The target is a UspA domain-containing protein from Nocardioides.

Target sequence: MPPSAPGPGAPEPILDPMLRVLRERHPEVDIVVLPQHAPAPVAPVLDAGDRDELAAAADRALDDLLERIAAATRGTVARDAGWHTDELGQSWYECVAVVEGLGEGDNIVLLRSTGHALVGLGWQARPVPGDRPRLAARRRGGLEASATVRPTALVVVLRTSRVRAAEGAAR

Starting binder sequence: SEEAKDYVIEEVERIAARLSPEALIRRMRRLAARVGGRVEVEKEGELYLGFLYLGGELKAIFIFPKRPLPYPWPAEAVRFPAR

The two are predicted to dock like this:
Amino acid sequence: MPPSAPGPGAPEPILDPMLRVLRERHPEVDIVVLPQHAPAPVAPVLDAGDRDELAAAADRALDDLLERIAAATRGTVARDAGWHTDELGQSWYECVAVVEGLGEGDNIVLLRSTGHALVGLGWQARPVPGDRPRLAARRRGGLEASATVRPTALVVVLRTSRVRAAEGAAR
Amino acid sequence: SEEAKDYVIEEVERIAARLSPEALIRRMRRLAARVGGRVEVEKEGELYLGFLYLGGELKAIFIFPKRPLPYPWPAEAVRFPAR
């Protein structure tokens, strides 16, 4: 049988020793491992109407997710959304939901429920390695999601693929 | 403060996969500056180490590749809180 490629969460030979050294030398700081930048496809150019539709699709995806987990939550939900732009003029829409007021344990249970809901909605979801419970998910069409446990909250973020505004849209 | 640290880390986590490493460094510096801090970047082999200072104290270290690596690397941001 051919050897399998390591999975996304498998220990990395260079990263693990680096983390150990940094933790020993800097025990009082947060260490944050950031994902590598994937080769980006050329971002499609969208006019304002198409960008509005893309944002609405992301908002609707979050609505669907929150509806699916509503029976499992008694917390207050705070939402926010907006466009982000890089220095190359590429943009993406993010929508965020924070389920607040969760007791310890309820946040982890809600994370599990969120994972089930994501799979039921057609997402490919997986746990993220690290000290804080977290899920990451992707769906066809370029939507990405994450859910991260906080001491009294669960934070869910959905974001779109990158796009460009048609030239002349900026004022 | 812990709020300023969390602001910078969380913003960086949200954008990291969307920016080239050099653009990410520039964004880290701008985010840090908004809260009165700074970022020092060092190279370590195929990796960048970004040292976030707030109030002159080191508060966080970002680890990210200089370019796409041909071997496993986390697909999402992973945070290891201070001990």

None of these binders has been made or assayed, so every structure and binding effect described is a prediction.

## Mutant 1: A75F + R79Y + P81L

In the starting binder, loop residue A75 grazes target P35. In the third helix, R79 forms a salt bridge with target D30, while P81 contacts target R23 and D131.

Predicted binding is improved, and this mutant becomes the parent. In a shifted pose, F75 lies across target Q124, A125, R126, A136, A137 and R138. Y79 rests against target R126, and L81 against target D16 and L19. The phenyl ring probably helps by covering surface that alanine cannot reach, though any of the substitutions may contribute.

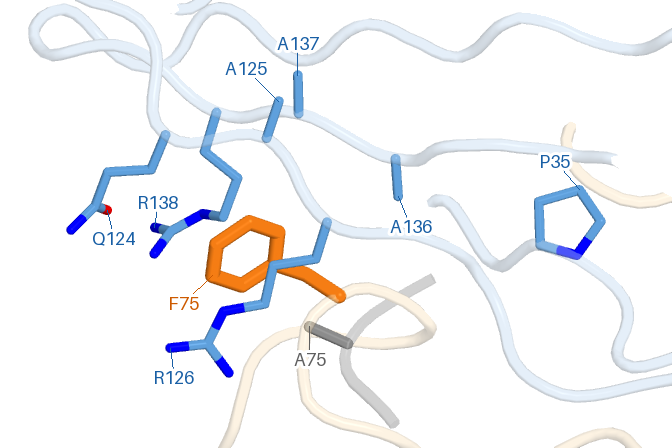
A75F near target P35, Q124–R126 and A136–R138, with the old side chain gray, the new one orange and target residues blue. Throughout, dashed lines are the polar contacts of just the one model drawn; the text goes by what most predictions agree on, which may be fewer bonds.

## Mutant 2: R18F + P65A + E76A

The parent's R18 lies against target H84 and W92 and pairs with E94. Binder P65 touches target Q36, and binder E76 pairs with target R126.

Predicted affinity falls sharply. The pose moves, with F18 meeting target W92, R159 and R162, A65 skimming target H37, and A76 making no lasting contact. Losing both salt bridges may cost more than the new ring returns.

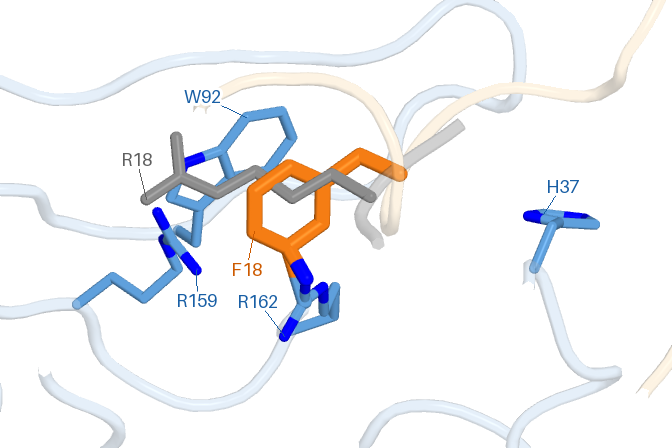
R18F near target H37, W92, R159 and R162, with the parent overlaid on the new pose.

## Mutant 3: I9F + E13S + E44Y

In the binder's first helix, I9 contacts target V32 and R132, and E13 also touches V32. Binder E44, on the first strand, brushes target M18.

This is a much poorer predicted binder. F9 meets target D30 and V32, Y44 leans on target M18, and S13 has no stable partner. As the pose shifts, binder D6 and E10 lose their salt bridges to target R132, suggesting that the reshaped helix face fits less well.

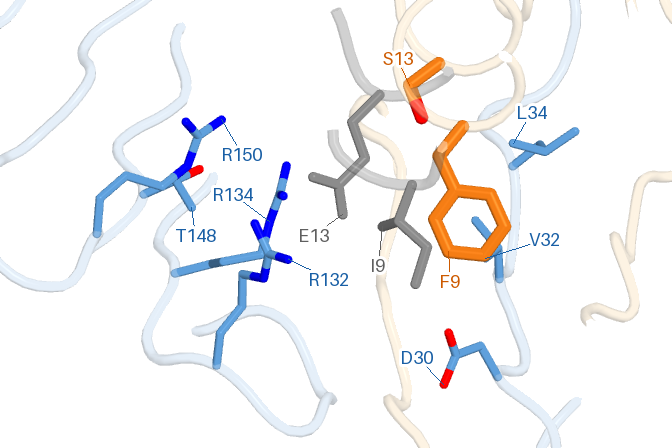
I9F and E13S beside target V32, L34, R132 and R150.

## Mutant 4: K59M + P65A + F75A

Binder K59, on the third strand, shares a backbone hydrogen bond with target D30. Binder P65 touches target Q36, and binder F75 covers the target patch around R126 and A137.

Computed binding goes down. M59 keeps the backbone bond in a shifted pose, but A65 only grazes target Q36 and A75 loses its hold on the patch. Removing the ring is a plausible cause, although it is not tested alone.

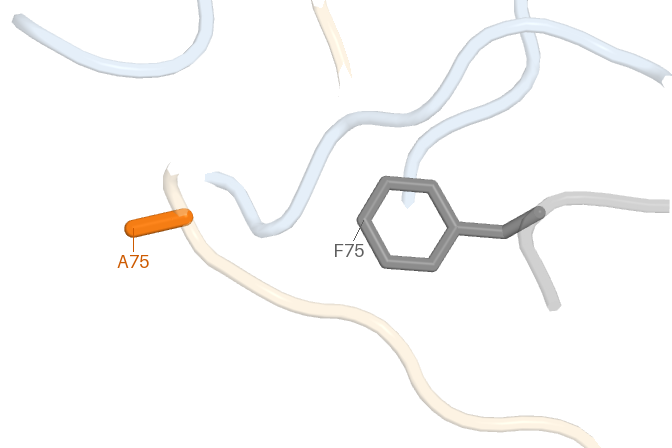
F75A, with the parent overlaid on the new pose and no target residue near enough to draw.

## Mutant 5: E13Q + L58I + P72N

In the parent, E13 touches target V32, strand residue L58 meets target H26 and V29, and loop residue P72 rests on target R138.

Predicted affinity is far lower. Q13 still reaches target V32, but I58 retains only target V29 and N72 makes no steady contact. The pose changes and the salt bridges to target R132 disappear. A less acidic helix and a looser loop could both be responsible.

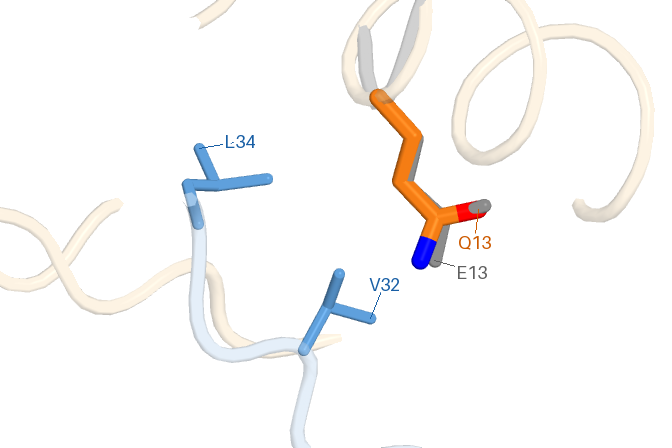
E13Q near target V32 and L34, with the parent overlaid on the new pose.

## Mutant 6: A60L + F62L + P68D

On the binder's third strand, A60 faces target D30 and F62 contacts target V32 and L34. Loop residue P68 touches target A38.

Predicted binding is greatly reduced. L60 adds target V32, L62 keeps the same partners, and D68 adds target P39. However, the pose shifts, breaking the salt bridges from binder E10 to target R132 and binder R18 to target E94. Local gains apparently come at the expense of the first helix.

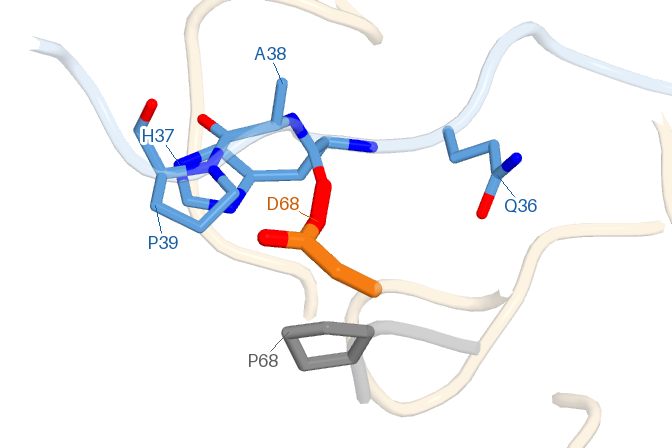
P68D beside target Q36–P39, with the parent overlaid on the new pose.

## Mutant 7: E10D + E11T + A16Q

All these positions lie in the binder's first helix. E10 pairs with target R132 and R150, E11 has no regular partner, and A16 sits against target L34 and P35.

Computed binding drops steeply. D10 preserves both salt bridges, T11 stays free, and Q16 keeps only target L34. In the altered pose, binder A17 leaves target P35. Glutamine may be too bulky here, and aspartate and threonine both favor helices less than glutamate does.

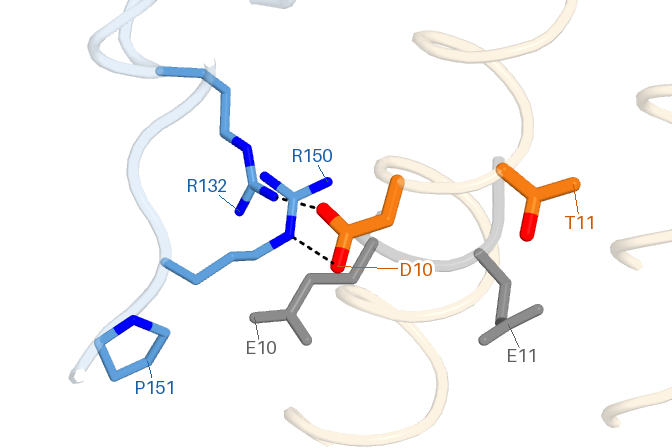
E10D and E11T near target R132, R150 and P151.

## Mutant 8: R14Q + F62M + A82T

The parent's R14 has no lasting target contact, and its F62 touches target V32 and L34. Near the binder's C terminus, A82 makes a backbone hydrogen bond to target D16.

Predicted affinity rises, making this the new parent. Q14 brushes target R150, M62 rests on target L34, and T82 contacts target D16 and P17. Binder E13 gains a salt bridge to target R132, and binder V78 reaches target I14. Removing a positive charge near the target's arginines may help, as may threonine's extra surface, but their effects cannot be separated.

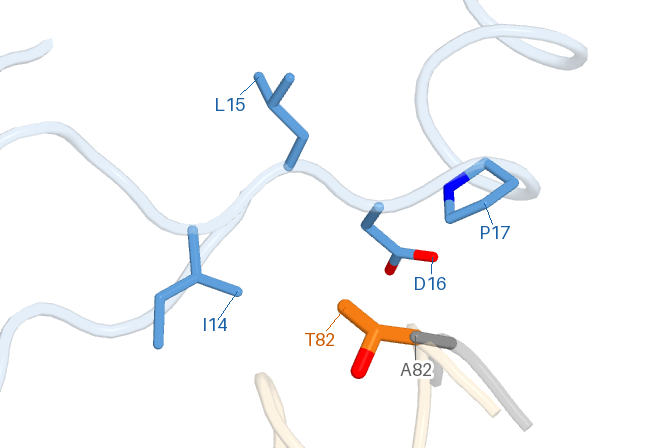
A82T beside target I14, L15, D16 and P17.

## Mutant 9: D6E + E13K + P68A

Binder D6 pairs with target R132 and lies near the like-charged target D30. Binder E13 touches target V32 and pairs with R132 and R150, while binder P68 meets target A38.

Predicted affinity is much lower, and no reliable complex emerges. Lysine would put a positive charge between the target's arginines, which makes repulsion a reasonable explanation.

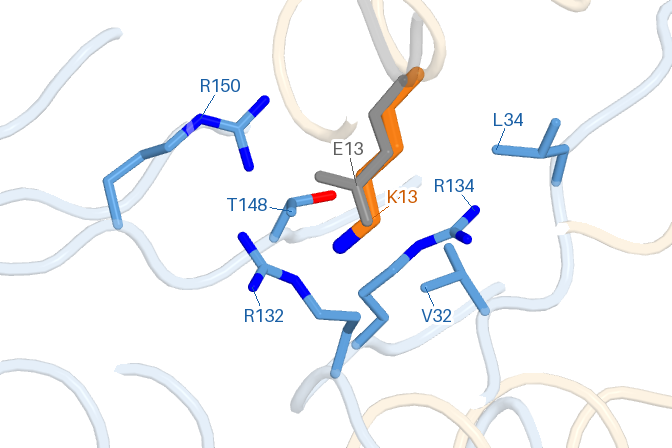
E13K near target V32, R132, R134 and R150, with the mutant overlaid on the parent's pose.

## Mutant 10: E13N + A60S + F75Y

In the parent, E13 bridges target R132 and R150, A60 adjoins target D30, and F75 spans target Q124–R126 and A136–R138.

The mutant is a far poorer predicted binder, with an uncertain placement on the target. Asparagine cannot form glutamate's salt bridges, and the added hydroxyls may be costly to bury. Without a dependable pose, these reasons remain tentative.

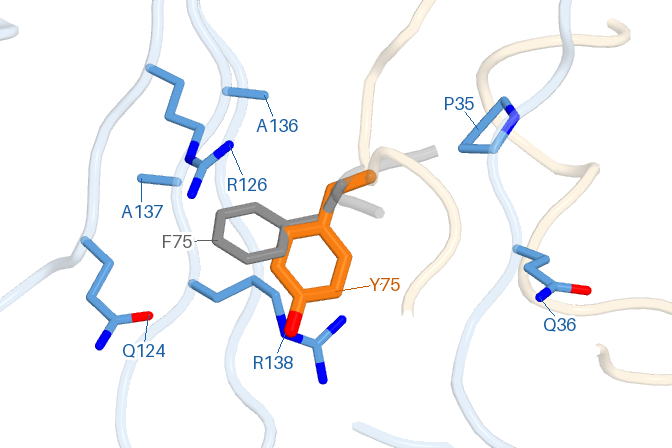
F75Y near target P35, Q124, R126 and A136–R138.

## Mutant 11: A17S + P74F + V78W

Binder A17 and P74 both touch target P35, and P74 also meets target V128. Binder V78, in the third helix, contacts target I14 and P129.

Computed binding goes down heavily. S17 meets target Q36, F74 keeps only target V128, and W78 just reaches target R126. Binder W73 also loses target P35 and its hydrogen bond to the backbone of target L34. The large rings probably unseat this loop.

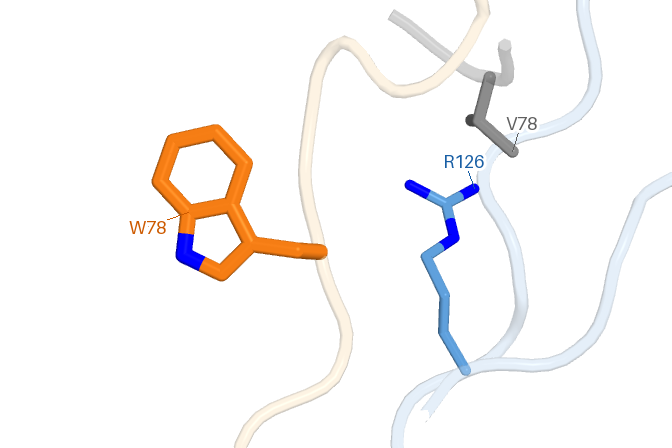
V78W near target R126, with the parent overlaid on the new pose.

## Mutant 12: I9F + A17V + M62L

The parent's I9 lies against target V32 and R132, its A17 against target P35, and its M62 against target L34.

Predicted binding is strongly reduced. F9 keeps the same partners, V17 adds target Q36, H37 and R159, and L62 adds target V32. Meanwhile, binder E10 loses its salt bridge to target R132 and binder E13 leaves target V32. The added bulk may disturb how the helix sits, so broader contact need not mean a better fit.

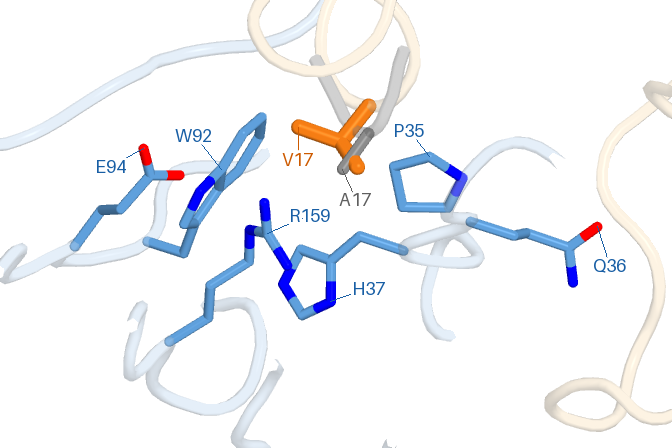
A17V among target P35–H37, W92, E94 and R159.

## Mutant 13: Q14Y + P65R + P72L

Binder Q14 makes glancing contact with target R150, while binder P65 and P72 rest on target Q36 and R138, respectively.

Predicted affinity falls a long way. Y14 hydrogen-bonds to target E94, R65 pairs with target E12, and L72 only skims target H37 and R138. In the shifted pose, binder E13 loses its salt bridge to target R132. Replacing both prolines may loosen the strand end and loop enough to outweigh the new bonds.

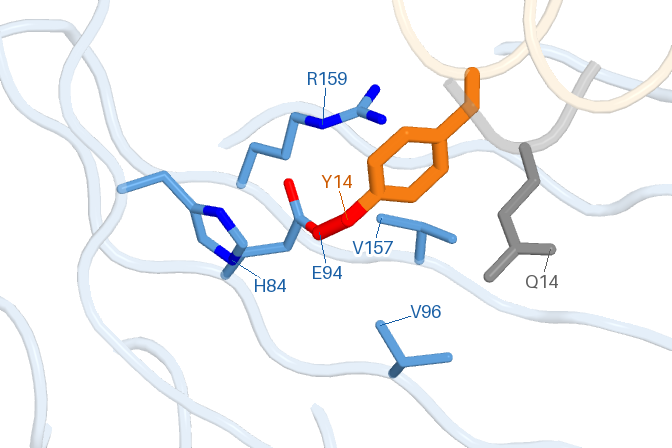
Q14Y near target H84, E94, V96, V157 and R159.

## Mutant 14: E10Q + A60K + L81A

In the parent, E10 pairs with target R132 and touches R150, A60 faces target D30, and L81 contacts target D16.

Computed binding is far weaker, and the binder finds no convincing position. Glutamine removes a charge that complements the target's arginines, while alanine offers less surface than leucine. Lysine could in principle pair with target D30, but may not fit there.

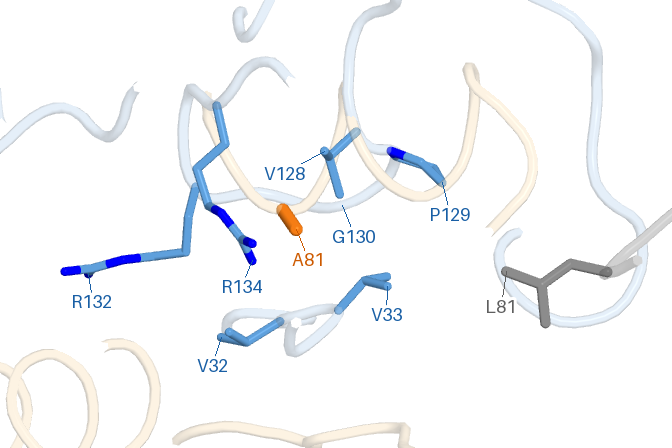
L81A near target V32, V33, V128–G130 and R132, with the mutant overlaid on the parent's pose.

## Mutant 15: A17Y + R18H + P72W

Binder A17 touches target P35, and binder P72 touches target R138. Binder R18 rests against target H84 and W92 while pairing with E94.

Predicted binding is severely reduced, leaving no trustworthy pose. Histidine is shorter than arginine and mostly neutral, so it probably cannot sustain the salt bridge. Tyrosine and tryptophan may also crowd sites that hold small residues.

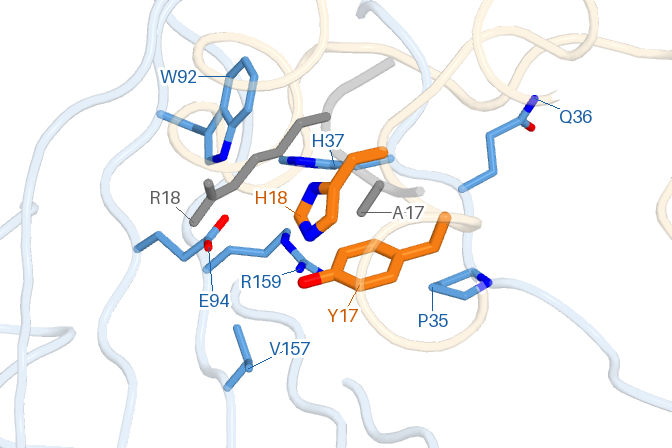
A17Y and R18H near target P35–H37, W92, E94 and R159, with the mutant overlaid on the parent's pose.

## Mutant 16: L24I + I61K + L69Q

Binder L24, in the second helix, grazes target L34, and loop residue L69 grazes target Q36. Binder I61 contacts target H26 and V29, and its backbone hydrogen-bonds to target D30 and V32.

Predicted affinity drops markedly, with no credible binding arrangement. Lysine would bring a charge into a largely nonpolar contact, possibly disrupting the pairing between the binder's and target's strands.

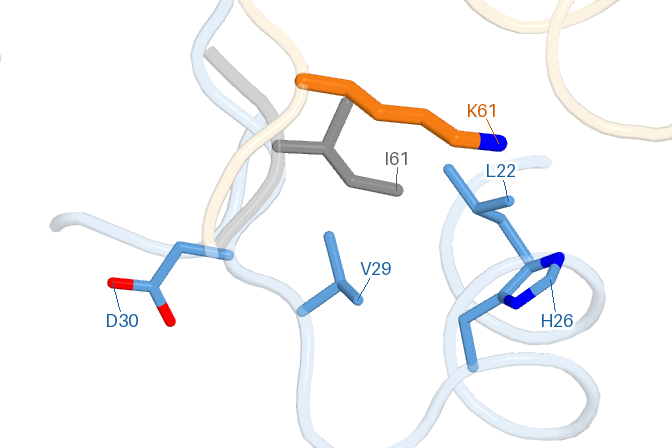
I61K beside target L22, H26, V29 and D30.

## Mutant 17: A17E + P65K + F75Y

The parent's A17 meets target P35, its P65 meets target Q36, and its F75 covers target Q124–R126 and A136–R138.

This is a considerably poorer predicted binder. E17 pairs with target R159 and K65 makes a backbone hydrogen bond to target Q36, but in the shifted pose Y75 retains only target R126. Binder W73 also loses its bond to target L34. The new salt bridge seems unable to offset the displaced loop.

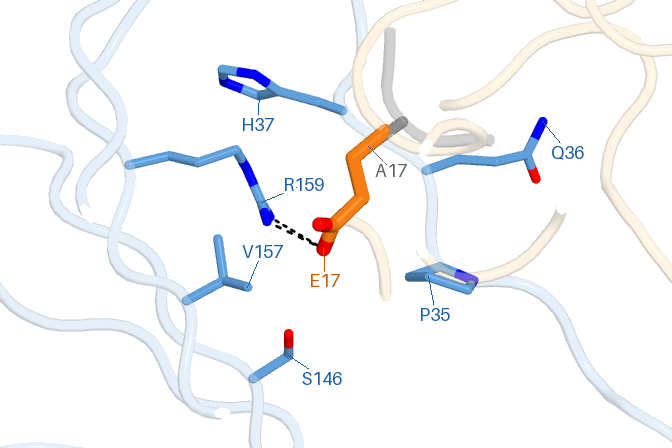
A17E near target P35–H37, S146, V157 and R159.

## What the predictions favor

Mutant 8 is the best design overall, with a confidently modelled interface and much higher predicted affinity than the start. It carries R14Q + F62M + A75F + R79Y + P81L + A82T.

Final binder sequence: SEEAKDYVIEEVEQIAARLSPEALIRRMRRLAARVGGRVEVEKEGELYLGFLYLGGELKAIMIFPKRPLPYPWPFEAVYFLTR

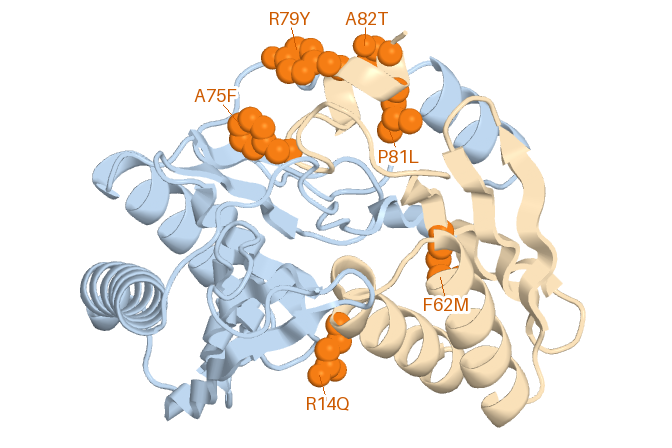
The final complex, with the target pale blue, the binder pale orange and side chains that differ from the start as orange spheres.

Every mutant combines substitutions, so preferences at single positions are inferences. The predictions favor a binder strand, K59 to I63, that pairs through its backbone with target D30, V32 and L34. It suits a small side chain at binder position 60 and hydrophobic ones at 61 to 64, with methionine at 62.

On the binder's first helix, they favor acidic D6, E10 and E13 facing target R132 and R150, and R18 reaching target E94. Compact side chains suit the rest of that face: I9 against target V32, and A16 and A17 against target P35.

In the binder's loop, W73 bonds to the backbone of target L34, and F75 covers the target patch around R126 and A137. Beyond it, the predictions favor Y79 against target R126, and V78, L81 and T82 along target I14–P17.

The changes to avoid are those that recur in poorer predicted binders: removing the charge at binder positions 10, 13 or 18, enlarging I9, A17 or A60, replacing the prolines at 65, 68 or 72, and exchanging F75 for alanine or tyrosine.